# Varying a minibinder against a DjlA N-terminal domain protein

The target is a co-chaperone DjlA N-terminal domain-containing protein from Bacteroidota.

Target sequence: MDYKTTLTSLYYLLICADGKVDERELALGRKMMEAEGLGLATFDSQLEALKAKDISALYNDCLAGLKKLDNKQQTRAIAWLCVIANSDGFMDKAEWILIYKIYHTELKLSLDEVMKTQKELNKIIHGKSFQSLGVRVAK

Starting binder: MKKKEELRKLLKELRKLIRELAEAISEDGDERTKQNIKVAFDLLNSVDDKNDPDGMSPEAAIEILLLIFPNENDEIQKVAREILAIIKQQ

Predicted starting complex, target first:
């Protein structure tokens, strides 16, 4: 699987894990695809095809696709998952555990590089600055 | 024993910082931010709860927490990274 197909499969794996897909998730997924140069018609048809897959088979296909990518592409794909999970408003612990399992256990990626890339991708999704947690904690 | 006590103290401090963030945004924060704070507490509670089937190592919980708050309050980042440094000295 190439980068864009792997990313689409990873996106679907993430949203399927919470068992619920809403319009915010779809809108964020489409923004992700536009930023990566994948057309929306291709995105929708790929998601439709993924509905027929067993979840364990999907996970294994995602991991196989990721392992064919270089470190920069792997980091970018995981950073996108973090952006989607962070921006969704309905993701829970299980989705974050899934992200951790993939980047840390399976791929052994650098946490710092994922965080740095996530910050860069947030600017793409939300414009110049992303301020979801901009309130400073008092001492 | 000393590292375990230091880790416990830092985890308690981290919970306090996240609680303070939650209070600071309770009226004006968006739903995404509130959900992310809830997930942060759920992760930290999973470290302390051996009966949780989703129980996790302190390392896993702290790394995920840093991904949830990547542009965060300097104090949360500082404490979380101190915890990781202690864990990785094993």
């Amino acid at each position: 699987m190439d980068y864009k197909t792997t990313l689409t499969s990873l996106y679907y794996l993430l949203i399927c894990a919470d068992g619920k897909v809403d319009e915010r998730e779809l809108a964020l997924g489409r923004k992700m695809m536009e930023a990566e140069g994948l057309g929306l018609a291709t995105f929708d048809s790929q998601l439709e095809a993924l509905k027929a897959k067993d979840i364990s088979a999907l996970y294994n296909d995602c991991l196989a696709g990721l392992k064919k990518l270089d470190n920069k592409q792997q980091t970018r794909a995981i950073a996108w998952l973090c952006v989607i999970a962070n921006s969704d408003g309905f993701m829970d612990k299980a989705e974050w555990i899934l992200i951790y399992k993939i980047y840390h256990t399976e791929l052994k990626l650098s946490l710092d590089e994922v965080m740095k890339t996530q910050k860069e991708l947030n600017k793409i999704i939300h414009g110049k600055s992303f301020q979801s947690l901009g309130v400073r904690v008092a001492k | 024993m000393k590292k375990k006590e230091e880790l416990r103290k830092l985890l308690k401090e981290l919970r306090k910082l996240i609680r303070e963030l939650a209070e600071a945004i309770s009226e004006d924060g968006d739903e995404r931010t509130k959900q992310n704070i809830k997930v942060a507490f759920d992760l930290l509670n999973s470290v302390d709860d051996k009966n949780d089937p989703d129980g996790m190592s302190p390392e896993a919980a702290i790394e995920i927490l840093l991904l949830i708050f990547p542009n965060e309050n300097d104090e949360i980042q500082k404490v979380a990274r101190e915890i990781l440094a202690i864990i990785k000295q094993q």

All structures and effects on binding described here come from computation, not experiment.

## T33W, N36M, V39E, A60F

What happens with three changes in binder helix 2 and one in helix 3?

Prediction: They are expected to hurt badly. Met36 cannot replace Asn36's hydrogen bonds to target Asn86, and Trp33 drops Thr33's bond to the target's Ser132 backbone. Phe60 reaches more hydrophobic surface, apparently without compensating. The starting design remains the current lead.

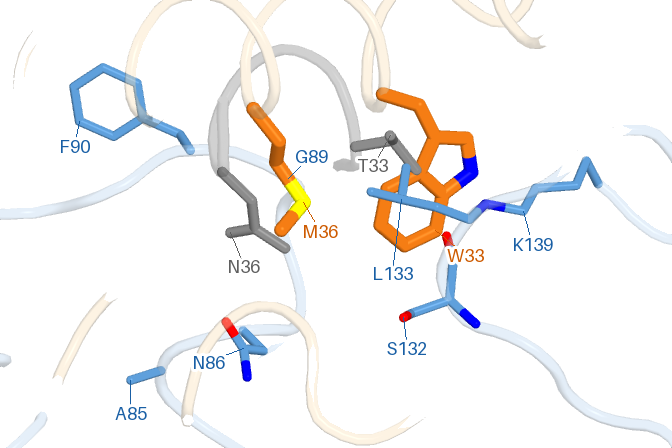
T33W and N36M near target Asn86, Gly89 and Ser132, with old side chains gray, new ones orange and target residues blue. Dashes in these pictures mark polar contacts in a single prediction; only those that persist from model to model count as bonds in the text.

## L21F, L43F, E63R, I64H

How do bulkier side chains across helices 1 to 3 fare?

Prediction: Binding is expected to suffer greatly. Phe21 loses target Leu133, and Arg63 lacks Glu63's hydrogen bond to target Tyr103. His64 puts a polar ring against the target's Trp96 and Tyr100 and loses Ile97, probably a poor trade despite a new backbone bond and wider packing by Phe43.

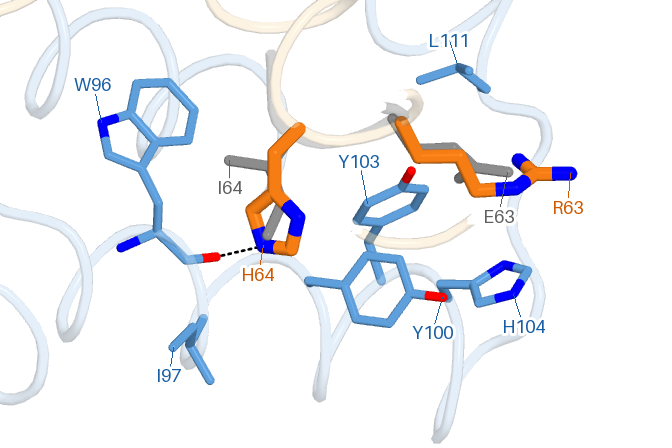
E63R and I64H beside target Trp96, Tyr100 and Tyr103.

## E59L, A60F, F69Y, P70Q

What about changing helix 3 and the following loop?

Prediction: This is expected to hurt severely. Phe60 meets only target Tyr100, as alanine did, while Gln70 adds target Lys119. Positions 59 and 69 contribute little before or after. Binder Ile68 loses its backbone hydrogen bond to target Asn86, suggesting a shift at the helix end.

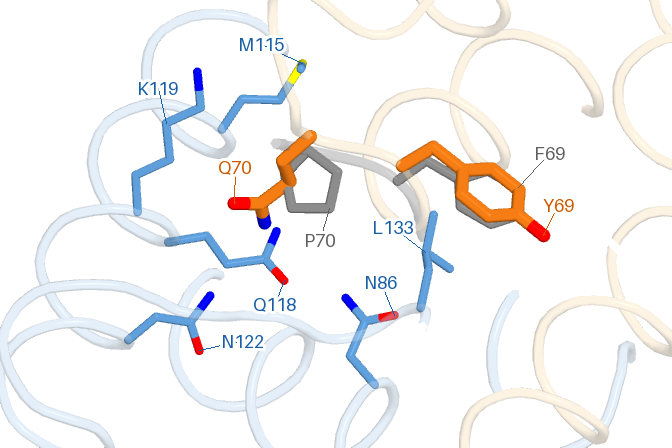
P70Q and F69Y near target Asn86, Gln118 and Lys119.

## I25H, Q35E, L66G, P70S

Does this set, with smaller residues around the end of helix 3, help?

Prediction: No, it is expected to hurt considerably. Gly66 gives up most of leucine's packing on target Met115 and may loosen the helix. In helix 2, Glu35 cannot donate glutamine's hydrogen bond to the target's Met91 backbone. Ser70 does gain a bond to target Gln118.

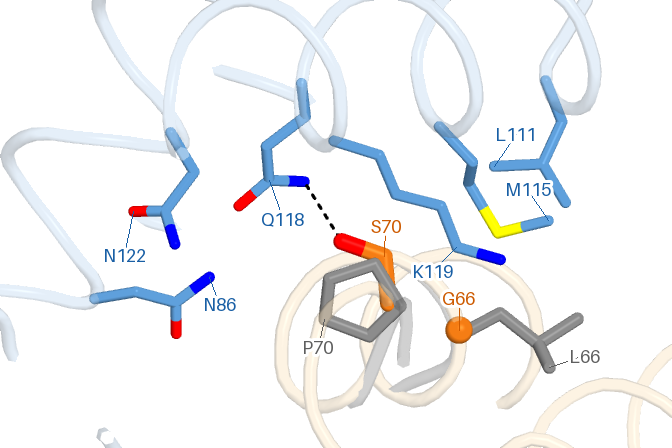
P70S and L66G with target Met115 and Gln118.

## T33L, E59L, L66K, E72Y

What follows from changing two helices and loop position 72 together?

Prediction: Little difference is expected, so the current lead stays. Lys66 touches target Leu111 and Met115, its long carbon chain plausibly standing in for leucine. Leu33 and Tyr72 leave target Leu133 for neighboring residues. Thr33's bond to the target's Ser132 backbone disappears, so it seems dispensable.

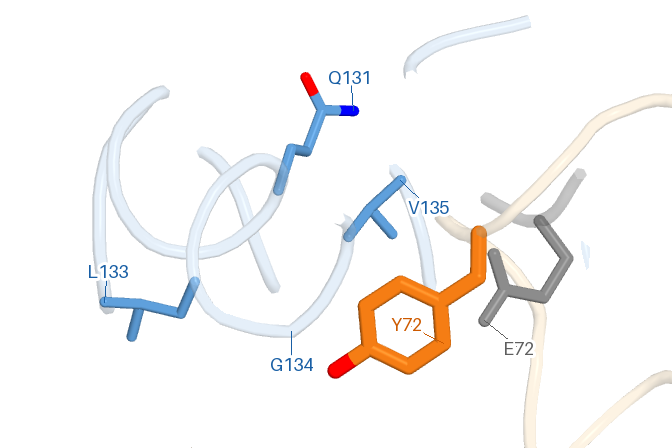
E72Y beside target Leu133, Gly134 and Val135.

## E20Q, R32K, V39L, A60D

How does a variant with an acid at helix 3 position 60 do?

Prediction: The changes are expected to hurt substantially. Asp60 hydrogen-bonds to target Tyr100 but brings charge to a largely hydrophobic patch, a possible cost. In helix 2, Lys32 bonds to the target's Asn86 backbone while Asn36 loses that bond. Leu39 shifts from target Asp92 to Lys93 and Trp96.

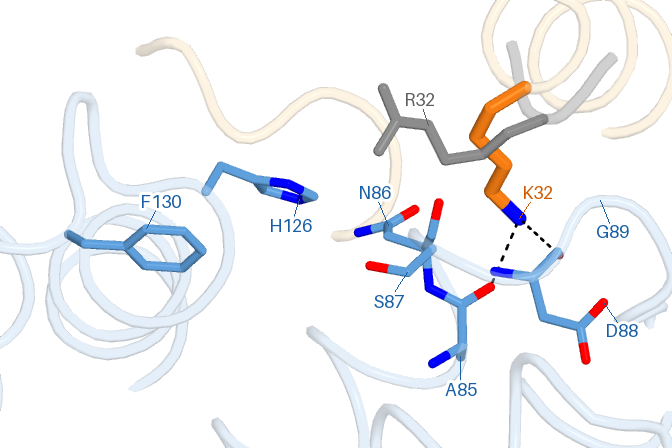
R32K with target Asn86, Ser87 and Asp88.

## L21W, R32Q, E63W, R81N

What if two tryptophans come in and two arginines go?

Prediction: A large loss in binding is expected. Trp21 lacks leucine's contact with target Leu133, Trp63 makes no bond to target Tyr103, and Asn81 in helix 4 gives up the salt bridge to target Asp112. Gln32 gains backbone bonds, but binder residues 36 and 68 each lose one to target Asn86.

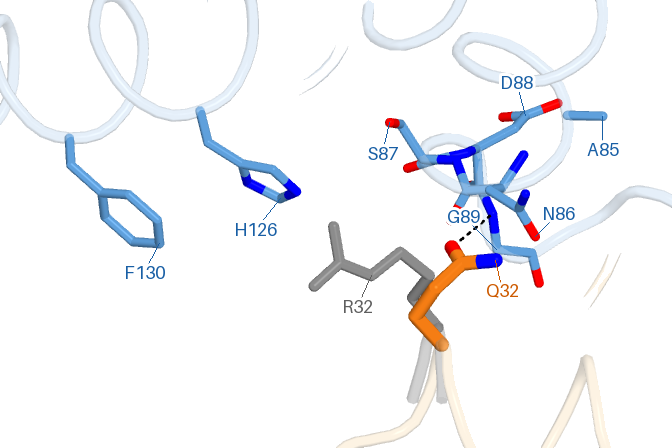
R32Q near target Asn86, Asp88 and Gly89.

## L17T, S46G, E59K, L67Y

Can a set that places tyrosine at helix 3 position 67 help?

Prediction: It is expected to hurt. Tyr67 keeps leucine's pocket, formed by target Cys82, Trp96, Tyr103, Leu111 and Val114, and adds Met115. The ring may crowd its neighbors, since binder Asn36 loses a hydrogen bond to target Asn86. Gly46 also forfeits serine's bond to target Lys93, while Lys59 gains one to His104.

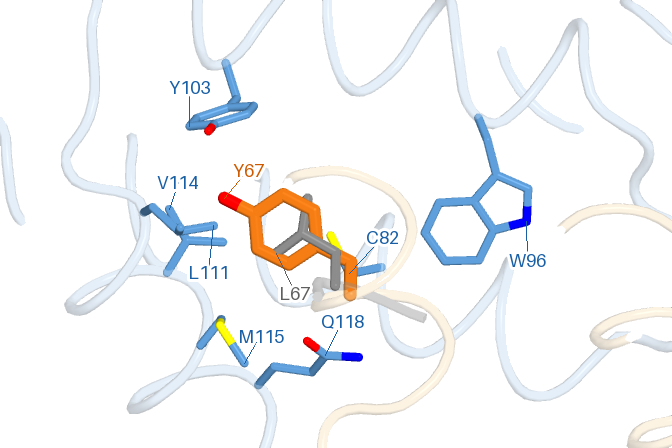
L67Y among target Cys82, Trp96, Tyr103 and Leu111.

## E59Q, E63D, I64M, L66D

What do four changes confined to helix 3 do?

Prediction: Together they are expected to hurt sharply, though most contacts survive. Met64 keeps isoleucine's partners, and the shorter Asp63 loses the bond to target Tyr103. Asp66 sets a charge against target Met115 where leucine offered a nonpolar surface, one plausible cause.

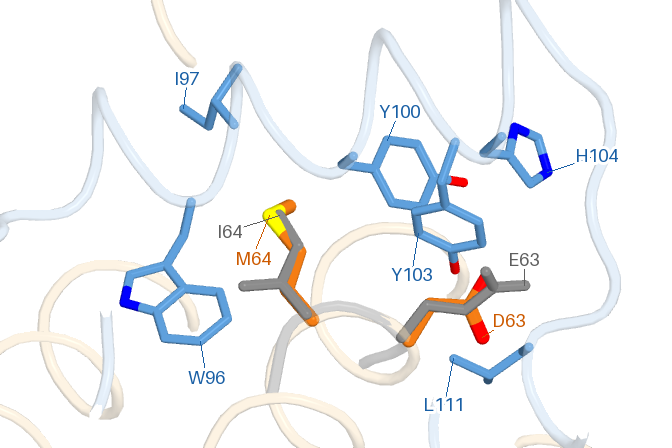
E63D and I64M with target Trp96, Ile97, Tyr100 and Tyr103.

## R32V, E59K, E63D, L67I

How does Asp63 fare with different companions?

Prediction: No appreciable change is expected, and nothing carries forward. Asp63 again misses target Tyr103, so losing that bond alone probably does not explain the previous result. Ile67 retains most of leucine's pocket, apart from target Val114. In helix 2, Val32 touches less of the target than arginine did.

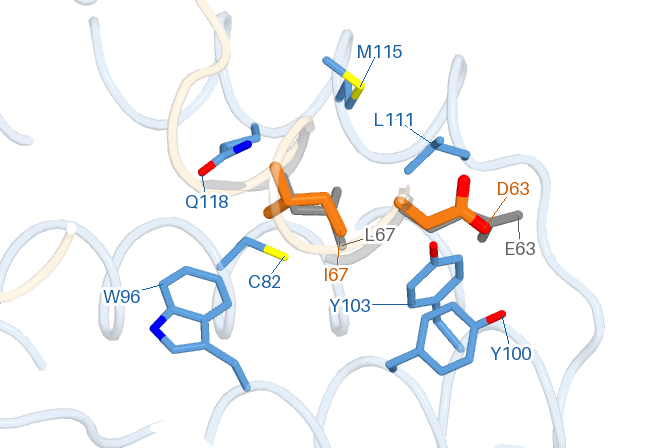
L67I and E63D near target Trp96, Tyr103 and Leu111.

## Q35N, N36Q, A60M, P70A

What if the neighboring amides in helix 2 swap places, alongside changes at 60 and 70?

Prediction: This variant is expected to help and becomes the current lead. Asn35 preserves the bond to the target's Met91 backbone. Gln36 packs against and hydrogen-bonds to target Asn86, though no longer to its backbone. Met60 extends alanine's contact with target Tyr100 to Ile97, and Ala70 trades target Gln118 for Met115. Better nonpolar packing may contribute, but no change is tested alone.

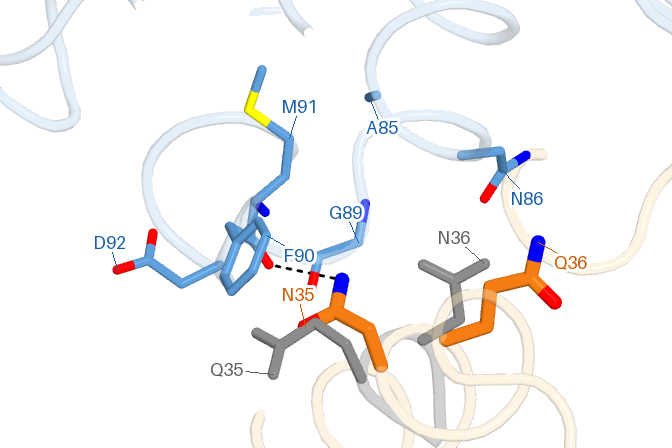
Q35N and N36Q with target Asn86, Gly89 and Met91.

## R32Q, K38R, N71D, N73Y

What comes of pairing changes in helix 2 with changes in the loop after helix 3?

Prediction: These are expected to help, and all four join the current lead. Where Lys38 had no lasting contact, Arg38 bonds to the target's Met91 backbone and forms a salt bridge with Asp92. Gln32 bonds to the target's Ser87 backbone, Asp71 bonds to target Asn122, and Tyr73 rests on target Val137. Gln36 also gains a bond to the target's Asn86 backbone. R32Q appeared earlier in a much poorer variant, so its companions evidently matter.

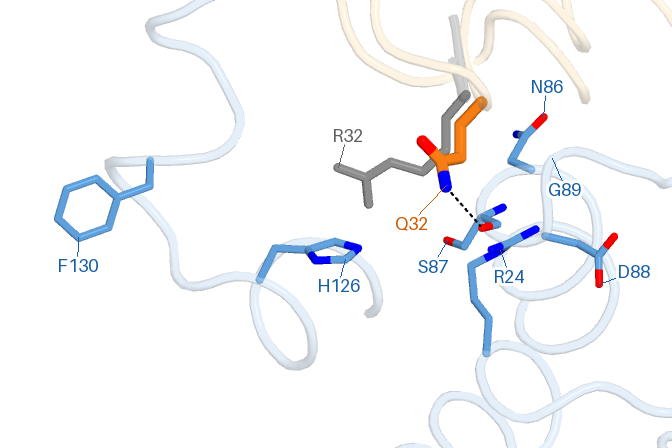
R32Q beside target Asn86, Ser87 and Phe130.

## E31A, S46A, L67M, D71T

What is the effect of trimming polar groups and putting methionine at 67?

Prediction: Binding is expected to stay about level, leaving the current lead in place. Ala46 and Thr71 lose hydrogen bonds to target Lys93 and Asn122, respectively, and Arg38 loses its salt bridge, so none looks essential. Met67 remains in the hydrophobic pocket but loses target Trp96.

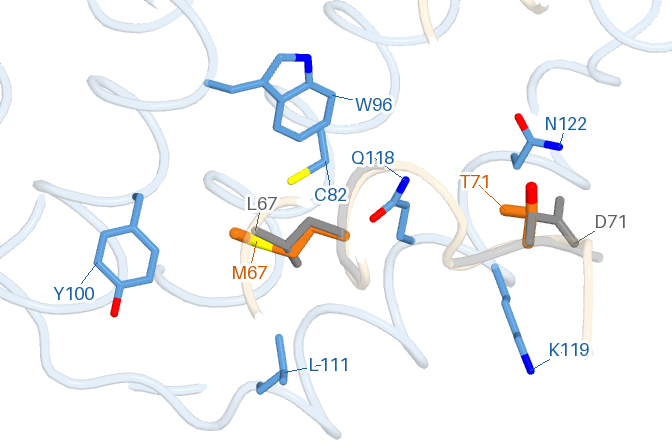
L67M and D71T with target Cys82, Trp96, Lys119 and Asn122.

## L21W, Q36L, M60Y, A70K

How does the current lead take a leucine at 36 and three larger residues?

Prediction: This is expected to hurt badly. Leu36 cannot make glutamine's hydrogen bonds to target Asn86, echoing Met36. Lys70 moves from target Met115 to Gln118. Tyr60 reaches the same residues as methionine, and Trp21 again finds no stable partner.

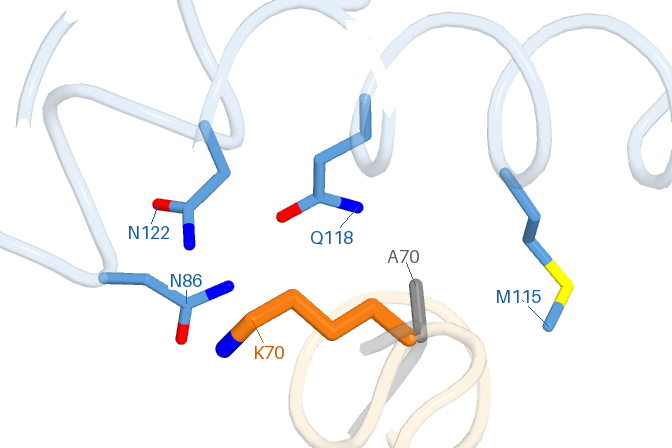
A70K near target Met115 and Gln118.

## L43V, E63S, I64L, R81M

What if two charges go and two aliphatic residues change shape?

Prediction: The expected effect is negligible, so the current lead stands. Val43 still touches target Lys93, and Leu64 keeps target Trp96 and Tyr100 while losing Ile97. Ser63 drops the bond to target Tyr103 and Met81 the salt bridge to target Asp112. Both appear expendable, though a new salt bridge from binder Asp42 to target Lys93 may compensate.

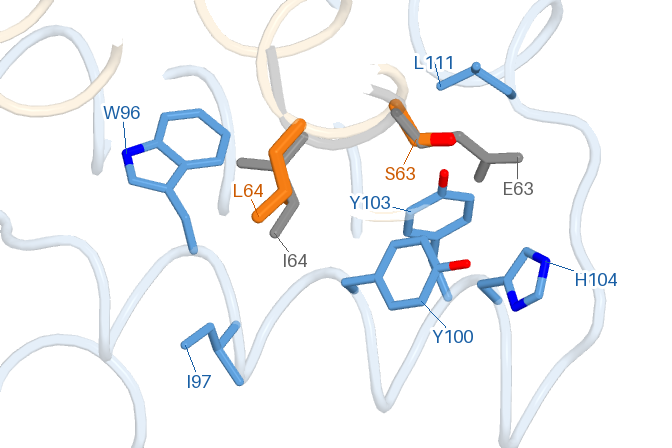
E63S and I64L with target Trp96, Tyr100 and Tyr103.

## Q36R, M60F, L67I, I68L

Does arginine at 36 work alongside reshaped hydrophobic residues in helix 3?

Prediction: The combination is expected to hurt. Arg36 touches target Asn86 without glutamine's hydrogen bonds, a plausible cause. Phe60 adds target Trp96, Leu68 keeps isoleucine's contacts, and Ile67 loses target Val114, as it did in an earlier neutral variant.

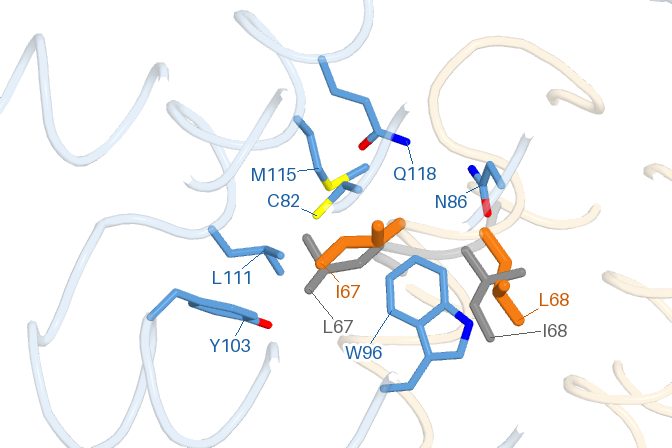
L67I and I68L near target Cys82, Asn86 and Trp96.

## L17Y, Q32H, R38Y, M60F

How do four aromatic side chains fare?

Prediction: They are expected to hurt greatly, and none is kept. Tyr38 loses both of arginine's links, to target Met91 and Asp92, while His32 loses the bond to the target's Ser87 backbone. Rings seem ill suited to this polar stretch. Phe60 retains methionine's partners, and Tyr17 in helix 1 stays off the interface.

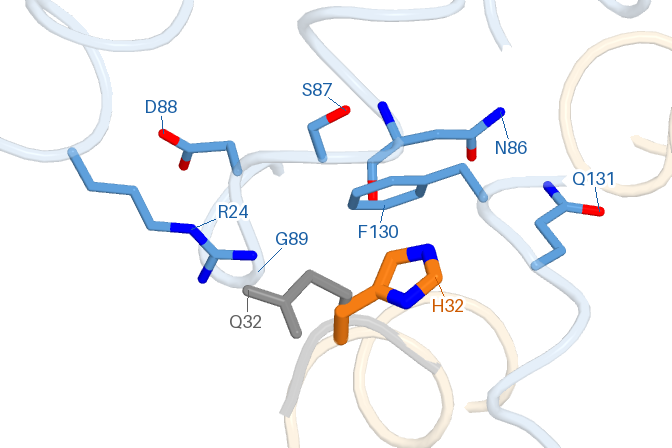
Q32H beside target Ser87 and Gly89.

## The resulting design

The best design overall carries Q35N, N36Q, A60M and P70A, followed by R32Q, K38R, N71D and N73Y. It is predicted to bind better than the start, with a confidently modelled interface.

Final binder: MKKKEELRKLLKELRKLIRELAEAISEDGDEQTKNQIRVAFDLLNSVDDKNDPDGMSPEMAIEILLLIFADEYDEIQKVAREILAIIKQQ

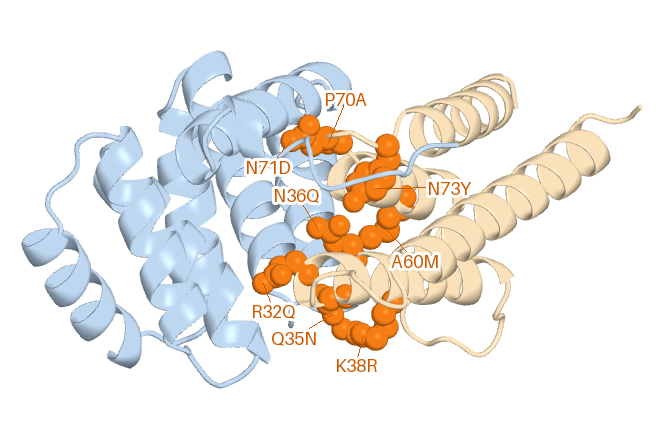
The final complex, with the target pale blue, the binder pale orange and side chains that differ from the start as orange spheres.

## What this target wants

Changes always came in groups, so preferences at single positions are inferences.

Along binder helix 2, the predictions favor hydrogen-bonding side chains facing the target's Asn86 to Asp92 stretch: amides at 32, 35 and 36, and arginine at 38. Position 36 gives a consistent signal, as every variant with methionine, leucine or arginine there does worse.

Along helix 3, they favor aliphatic packing. Met60 and Ile64 cover the target's Ile97 and Tyr100, Ile64 and Ile68 meet its Trp96, and Leu67 fills the pocket beside its Cys82, Tyr103 and Leu111. Target Met115 suits a long side chain at 66 and alanine at 70. Loop residues Asp71 and Tyr73 extend the interface, while the polar contacts from 46, 63 and 81 seem optional.

The predictions disfavor aromatics at binder positions 21, 38 and 60, bulky residues at 63, histidine at 64, aspartate at 60 or 66, glycine at 66 and polar replacements at 70.